Scientist: The target is transcription and mRNA export factor ENY2 from Diploscapter pachys: MSKGRLTQSVEKQFVESGEQQRIVDTLMKRLKESGWEDEVKKMVHKIIKEKGIGKDGATAEAIFEELKTPSRRLVSNETKQEVYQMIRKFVADQMNLDVDDI

The starting nanobody, numbered sequentially along its chain, is: QVQLQESGGGSVQAGGSLRLSCVASGSVNLVLETDWYRQAPGKQRELVAGIGLIFGEIYGDFVKGRFTISRDNAKNTVYLQMDSLKPEDTAVYYCAAELIVSSGGGYRYWGHGTQVTVSS

The two are predicted to dock like this:
């Protein structure tokens, strides 16, 4: 059963068109406006304290991975709604442009 | 109608393992994120794990490497592998997903939950 074929096509375009990155950029902008940077500083200090410097987790990538869970919890409902509207518009546009996948 | 179906719950001895599954069905255009939450009696519902296009894999603080979330795109199924289970993990586990559907329905859908019981 190819139930997810249309979903996979839209998901592929979400990433390849750059829309995923545009969503991430919008989230970062709204988080910065909400004072999230101070919370990030606290979380980074906690991660460094728990993992130590110069072990497994000193890299920026490792720190970013550790921040994903706390960062998701800090996204406001208003910001979530803004992002969902952007994504809904993207999906609607994709479906209108790709009749053969419907 | 979009529906989420959980499976894989049950009873297990402490130290054991369970694998939960969540399948989304219906007219789904895009799955943004699929999460597992749990709620024990007398406690607030808490995030266990999530997997999605924006944040990737995320885990609740209490998981501490014991659980693993994964997605099988071919089956449109999200799994929660739960290892080293403790009596404190006893709860109803809910699948939730952020979905975009063609009818313009809501953004978050919930399953009915599956009971996980860990006996000492």
């Amino acid at each position: 059963m190819s139930k997810g074929r249309l979903t996979q096509s839209v998901e592929k375009q979400f990433v390849e068109s750059g829309e995923q990155q545009r969503i991430v950029d919008t989230l970062m902008k709204r988080l910065k406006e909400s004072g999230w940077e101070d919370e990030v500083k606290k979380m980074v200090h906690k991660i460094i304290k728990e993992k130590g410097i110069g072990k497994d987790g000193a890299t920026a990538e490792a720190i970013f991975e550790e921040l994903k869970t706390p960062s998701r919890r800090l996204v406001s409902n208003e910001t979530k709604q803004e992002v969902y509207q952007m994504i809904r518009k993207f999906v609607a546009d994709q479906m209108n442009l790709d009749v053969d996948d419907i | 109608q979009v529906q989420l179906q959980e499976s894989g719950g049950g009873s297990v001895q402490a130290g054991g393992s369970l694998r939960l599954s969540c399948v989304a069905s219906g007219s789904v255009n895009l799955v943004l994120e699929t999460d597992w939450y749990r709620q024990a009696p007398g406690k607030q519902r808490e995030l266990v794990a999530g997997i999605g296009l924006i944040f990737g894999e995320i885990y609740g603080d209490f998981v501490k490497g014991r659980f693993t979330i994964s997605r099988d795109n071919a089956k449109n199924t999200v799994y929660l592998q739960m290892d080293s289970l403790k009596p404190e993990d006893t709860a109803v586990y809910y699948c939730a997903a952020e979905l975009i559907v063609s009818s313009g329905g809501g953004y978050r859908y919930w399953g009915h939950g599956t009971q996980v019981t860990v006996s000492s």

Colleague: Every structure and binding outcome here comes from computation rather than experiment.

Scientist: The first trial is G106→I in the binder's CDR3, where glycine makes no lasting target contact. What happens?

Colleague: Predicted binding is stronger, and the replacement is kept. The pose shifts, and isoleucine rests against target Y84 and R88, probably covering surface that glycine leaves bare.

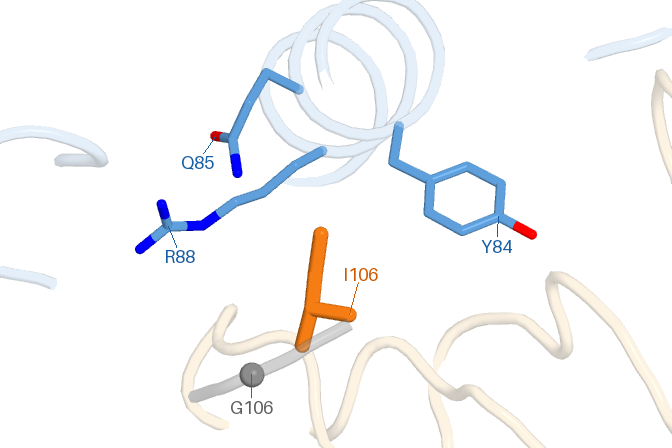
G106→I near target Y84, Q85 and R88, with the old residue gray, the new orange and target residues blue. Only one of the repeated predictions is pictured each time, with dashes for its possible hydrogen bonds; the text goes by what most predictions agree on, which may be fewer bonds.

Scientist: What about adding S27→K in CDR1 and G104→R in CDR3? Serine has no regular partner, while the glycine backbone hydrogen-bonds to target R88.

Colleague: The pair is predicted to be harmful and is dropped. No reliable pose emerges, so contacts cannot show which replacement is responsible.

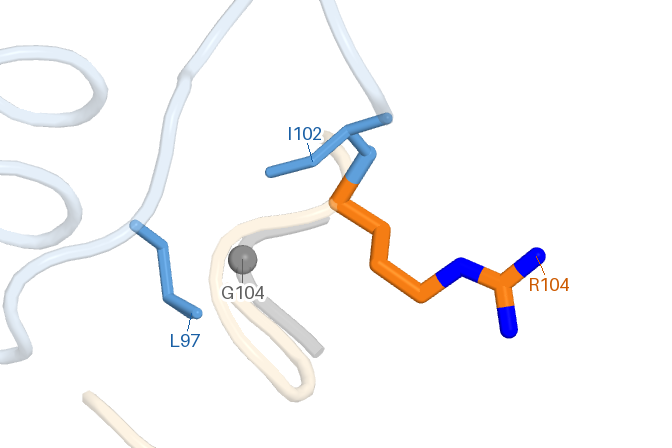
G104→R with target L97 and I102.

Scientist: Next are N29→L and L30→F in CDR1. Asparagine lies against target V91 and M95, and leucine against E11 and V91.

Colleague: Predicted affinity rises, and both join the best design so far. Binder L29 keeps the same neighbors, while F30 additionally reaches target F14 and I87. Both plausibly suit this largely nonpolar patch, though their contributions cannot be separated here.

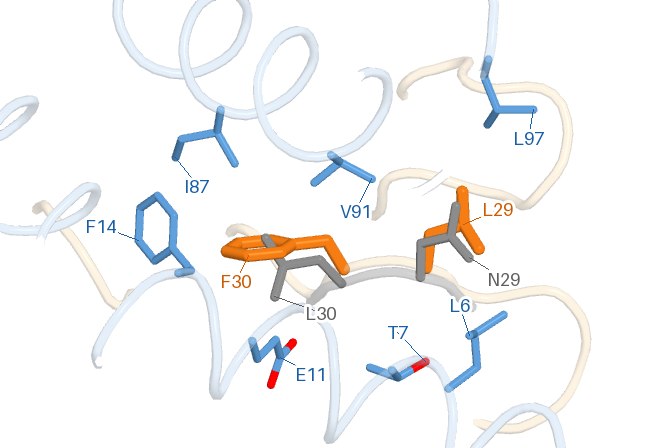
N29→L and L30→F among target residues including E11, F14, I87 and V91.

Scientist: How do F55→Y in CDR2 and G105→L in CDR3 fare? Phenylalanine sits among target L27, R72, V75, K80, V83 and Y84; glycine only grazes R88.

Colleague: Predicted binding is much weaker, so neither stays. There is no dependable pose. Burying tyrosine's hydroxyl could be costly, but so could restricting the loop by losing glycine.

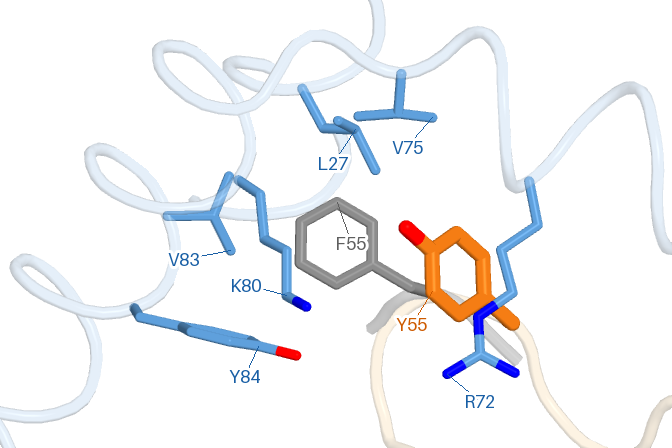
F55→Y with target L27, R72, V75, K80, V83 and Y84.

Scientist: And S27→N with F30→E in CDR1? Serine brushes target K3, and phenylalanine contacts E11, F14, I87 and V91.

Colleague: Predicted affinity falls sharply, and both are discarded. The binder adopts a different pose, with its E30 against target Y84 and its N27 lacking a steady partner. A carboxylate probably fits poorly among nonpolar residues beside target E11, although this trial does not isolate it.

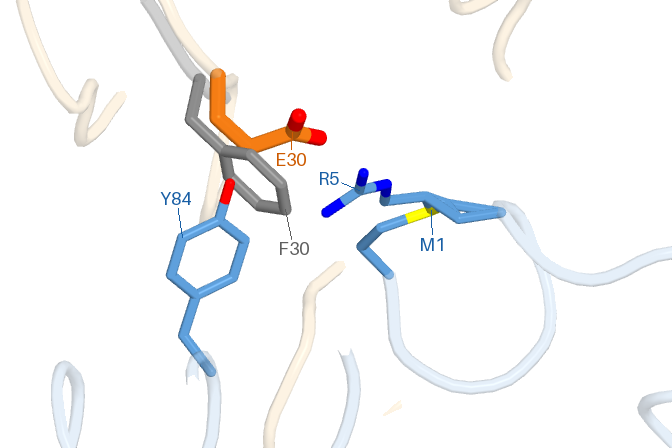
F30→E with target M1, R5 and Y84, the old binder overlaid on the new pose.

Scientist: What of L53→R and Y59→F in CDR2? Leucine touches target F14 and makes a backbone hydrogen bond to Q20; tyrosine makes backbone bonds to T69 and R73.

Colleague: The pair is predicted to be helpful and is carried forward. Binder R53 forms a salt bridge with target E11 as binder R71 loses its own, and F59 preserves the backbone bonds. Binder S102 also gains a hydrogen bond to target K3. The new charge pairing may contribute, but several contacts change together.

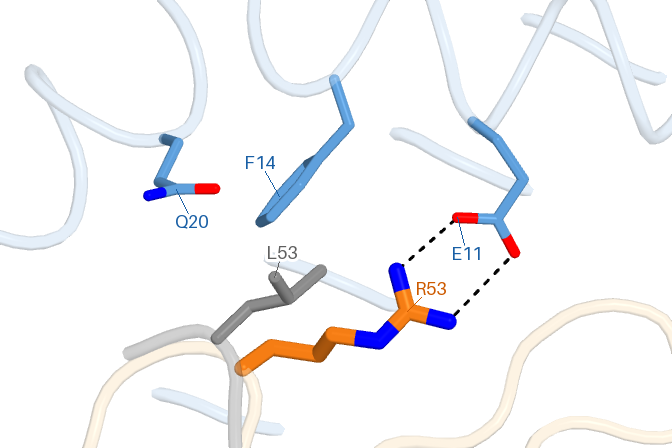
L53→R with target E11, F14 and Q20.

Scientist: Now take F55→E with S102→F in CDR3. Phenylalanine occupies the site around target L27 and V75, and serine has that bond to K3.

Colleague: Predicted binding is far weaker, and the pair is rejected. With no trustworthy pose, I can only suggest that burying a charge in this partly nonpolar site is unfavorable; the other replacement may matter too.

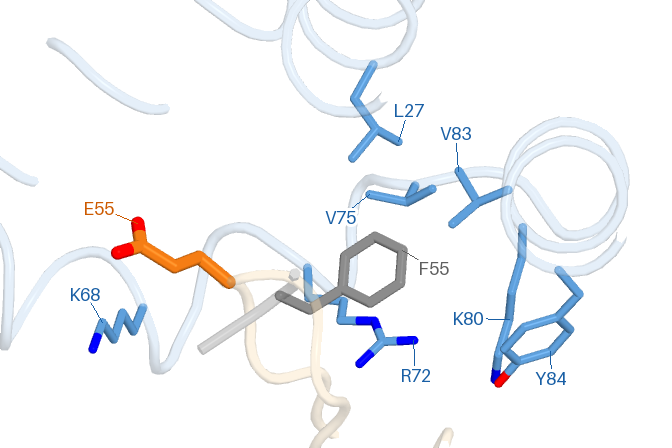
F55→E among target residues including L27, R72, V75 and K80.

Scientist: What happens with E98→L and I106→E in CDR3? Glutamate hydrogen-bonds to target Y84, and isoleucine leans on Y84 and R88.

Colleague: They are predicted to be very harmful, and neither is kept. The pose shifts, binder L98 hardly reaches target Y84, and binder E106 has no stable contact. Losing both polar and nonpolar support around that tyrosine is a likely cause.

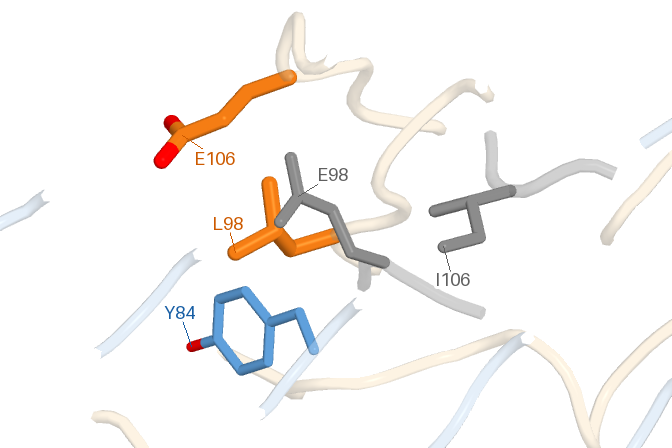
E98→L and I106→E with target Y84, the old binder overlaid on the new pose.

Scientist: How about G104→S alone? This CDR3 glycine now lightly touches target R88, L97 and V99.

Colleague: Predicted affinity falls, so glycine stays. Serine only skims target R88 and A92, while binder E98 and S102 lose their hydrogen bonds to the target. Perhaps the loop needs a backbone shape that glycine adopts more easily.

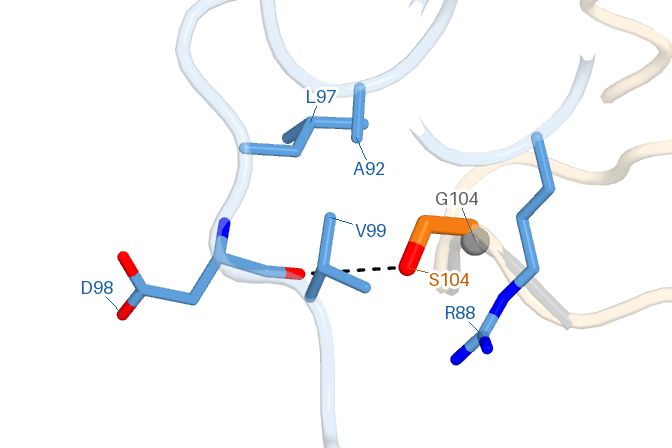
G104→S with target R88, A92, L97, D98 and V99.

Scientist: Next come F55→L and G56→K in CDR2. Phenylalanine still contacts target L27, R72, V75, K80, V83 and Y84; glycine makes a backbone hydrogen bond to R72.

Colleague: The pair is predicted to be harmless, but brings no clear gain and is not adopted. Leucine loses target V83 and Y84, while lysine retains the backbone bond and meets F64 and K68. A smaller hydrophobic residue may suffice, or lysine may compensate.

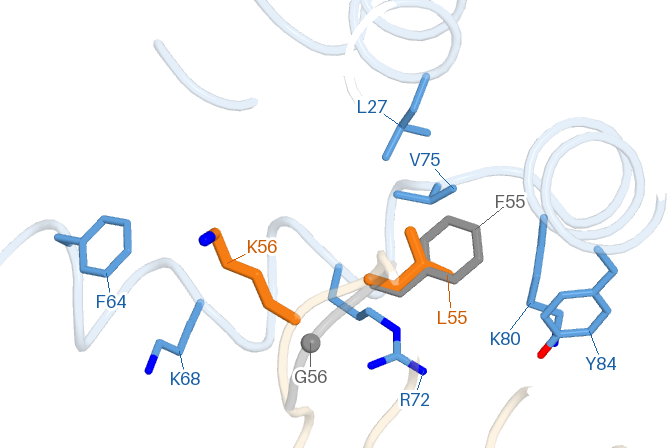
F55→L and G56→K among target residues including L27, F64, K68 and R72.

Scientist: And I100→A with S103→F in CDR3? Isoleucine nestles against target I87, R88 and V91; serine just reaches L97 and V99.

Colleague: Predicted binding weakens greatly, and both are dropped. Alanine touches target Y84 instead, and phenylalanine finds no lasting partner. The lost isoleucine packing is a plausible cause, though not an isolated one.

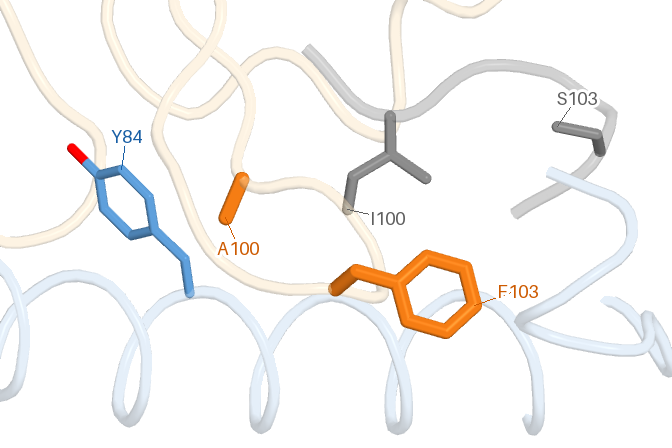
I100→A and S103→F with target Y84, the old binder overlaid on the new pose.

Scientist: What does I106→A do alone, given that isoleucine rests on target Y84 and R88?

Colleague: It is predicted to be harmful, so isoleucine remains. Alanine makes only glancing contact with target R88, supporting the idea that this position needs nonpolar bulk.

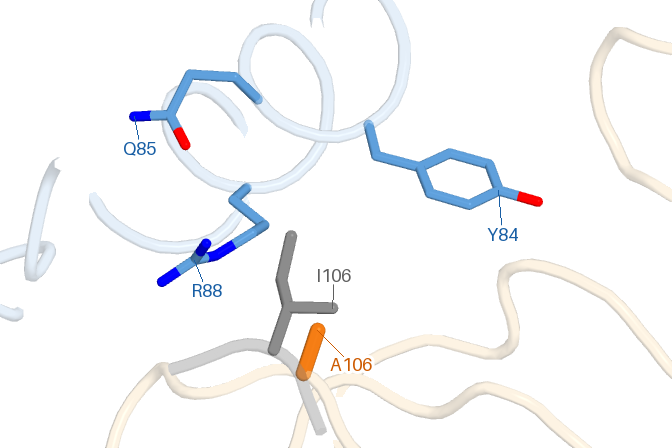
I106→A with target Y84, Q85 and R88.

Scientist: Consider F30→V in CDR1 with I58→K in CDR2. Phenylalanine contacts target V10, E11, F14, I87 and V91; isoleucine lies against T69 and R72.

Colleague: Predicted affinity falls steeply, and neither is retained. The pose is too uncertain to interpret. Valine might underfill its patch, and lysine might be repelled by target R72 and R73.

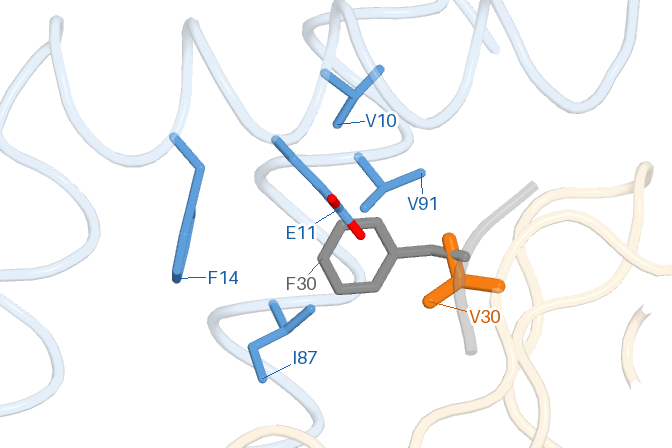
F30→V with target V10, E11, F14, I87 and V91.

Scientist: What if F55→L comes with G105→R? Phenylalanine fills the site bordered by target L27 and Y84, and the CDR3 glycine grazes R88.

Colleague: Predicted binding is stronger, making this the best design so far. Leucine contacts target L27, R72 and K80, while arginine only brushes R88. Binder framework residues N73 and N76 gain hydrogen bonds to target K3, although binder R53 now sits near that like charge. The replaced residues' contacts do not explain the gain, and neither earns sole credit.

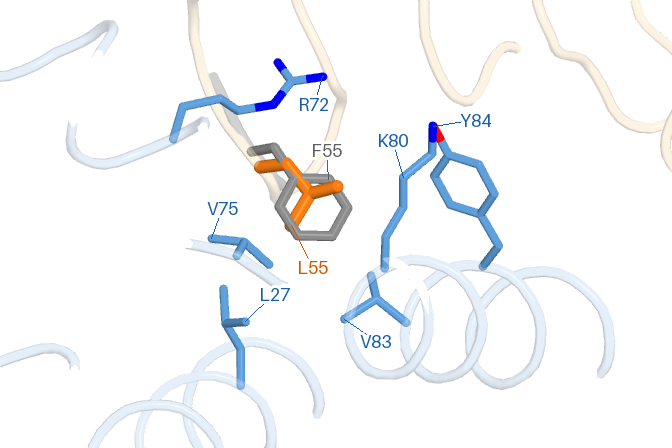
F55→L with target L27, R72, V75, K80, V83 and Y84.

Scientist: From there, what about F30→L? The ring still touches target V10, E11, F14, I87 and V91.

Colleague: Predicted affinity falls, so phenylalanine stays. Leucine keeps only target E11 and V91, suggesting that the larger ring is valuable because it spans the patch.

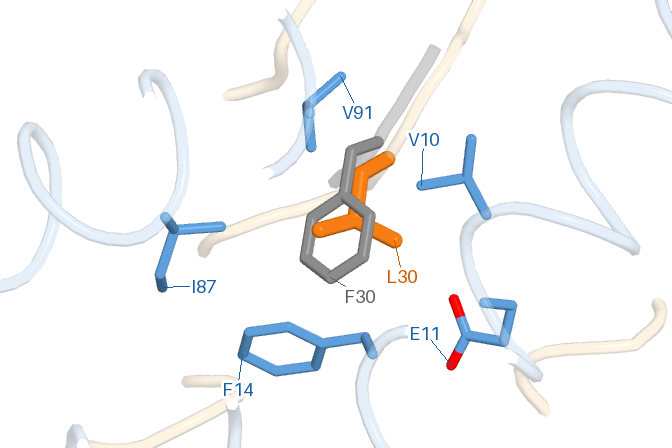
F30→L with target V10, E11, F14, I87 and V91.

Scientist: And R105→E, reversing the charge of the binder residue that brushes target R88?

Colleague: Predicted binding is essentially unchanged, and arginine is retained. Glutamate forms a salt bridge with target R88, but the framework bonds to target K3 disappear. These changes may offset each other, or an exposed salt bridge may be worth little.

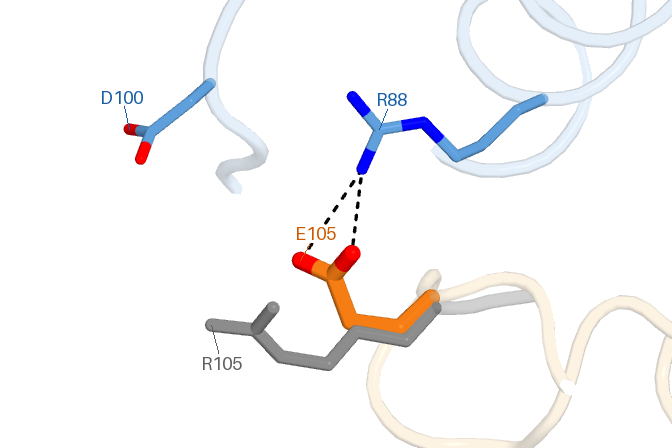
R105→E with target R88 and D100.

Scientist: How do I54→T in CDR2 and S103→T in CDR3 do? Isoleucine sits among target F14, I23, V24 and V83; serine skims L97 and V99.

Colleague: They are predicted to be harmful and are left out. Binder T54 keeps only target V24, and binder T103 scarcely reaches target L97. A smaller, polar residue probably suits the hydrophobic cluster less well, though both replacements could contribute.

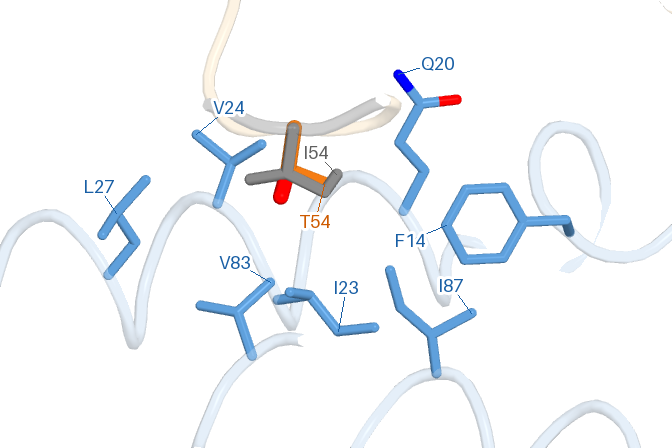
I54→T among target residues including F14, I23, V24 and V83.

Scientist: What about F30→Y with I58→Q? Phenylalanine covers target V10, E11, F14, I87 and V91, and isoleucine contacts T69, R72 and R73.

Colleague: Predicted binding is weaker, so neither is adopted. Tyrosine hydrogen-bonds to target E11 but loses F14, and glutamine touches only R72. The added bond apparently fails to repay the lost packing.

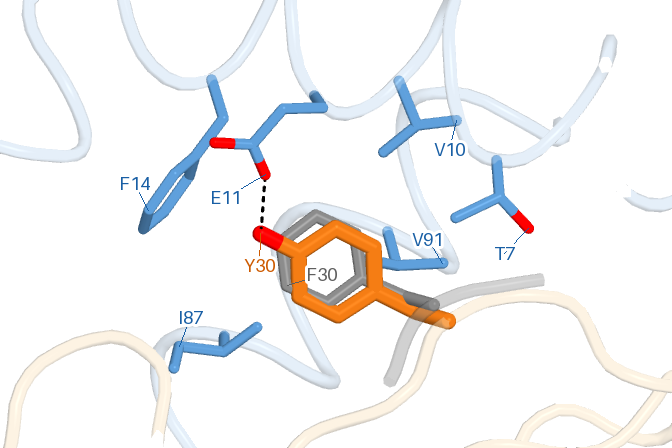
F30→Y with target T7, V10, E11, F14, I87 and V91.

Scientist: Which design is best overall?

Colleague: The one carrying N29→L, L30→F, L53→R, F55→L, Y59→F, G105→R and G106→I. Its interface is confidently modelled, and its predicted binding is far stronger than the starting nanobody's. Its sequence is: QVQLQESGGGSVQAGGSLRLSCVASGSVLFVLETDWYRQAPGKQRELVAGIGRILGEIFGDFVKGRFTISRDNAKNTVYLQMDSLKPEDTAVYYCAAELIVSSGRIYRYWGHGTQVTVSS

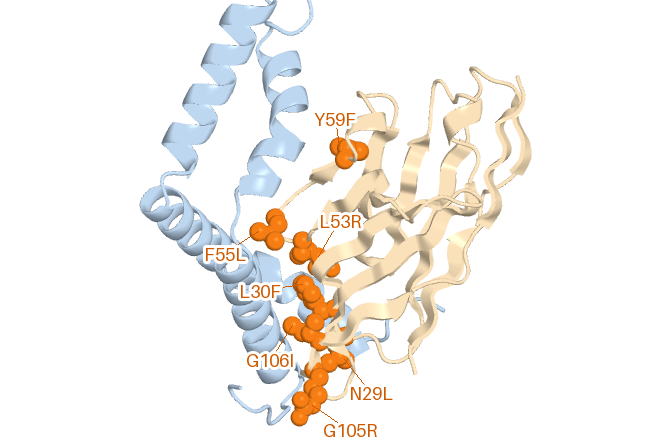
The whole final complex, with the target pale blue, the binder pale orange and side chains that differ from the start as orange spheres.

Scientist: So what does this target want from a binder?

Colleague: The predictions favor broad nonpolar coverage of its helices. The clearest cases are phenylalanine at binder position 30, spanning target V10, F14, I87 and V91, and isoleucine at binder position 106, against target Y84 and R88. Paired trials also point to substantial hydrophobic side chains at binder positions 29, 54, 58 and 100, with leucine or phenylalanine at 55.

Around that core, the favored model pairs binder R53 with target E11, and binder E33, E57 and D61 with target R72, K68 and R73, respectively. Binder E98 hydrogen-bonds to target Y84. None of these polar contacts is tested alone, while binder position 105 accepts either charge.

The predictions favor keeping glycine at binder position 104 and avoiding smaller side chains at 30 and 106. Less directly, they argue against shrinking 100 or putting polar or charged groups at the hydrophobic positions, especially glutamate at 30, 55 or 106.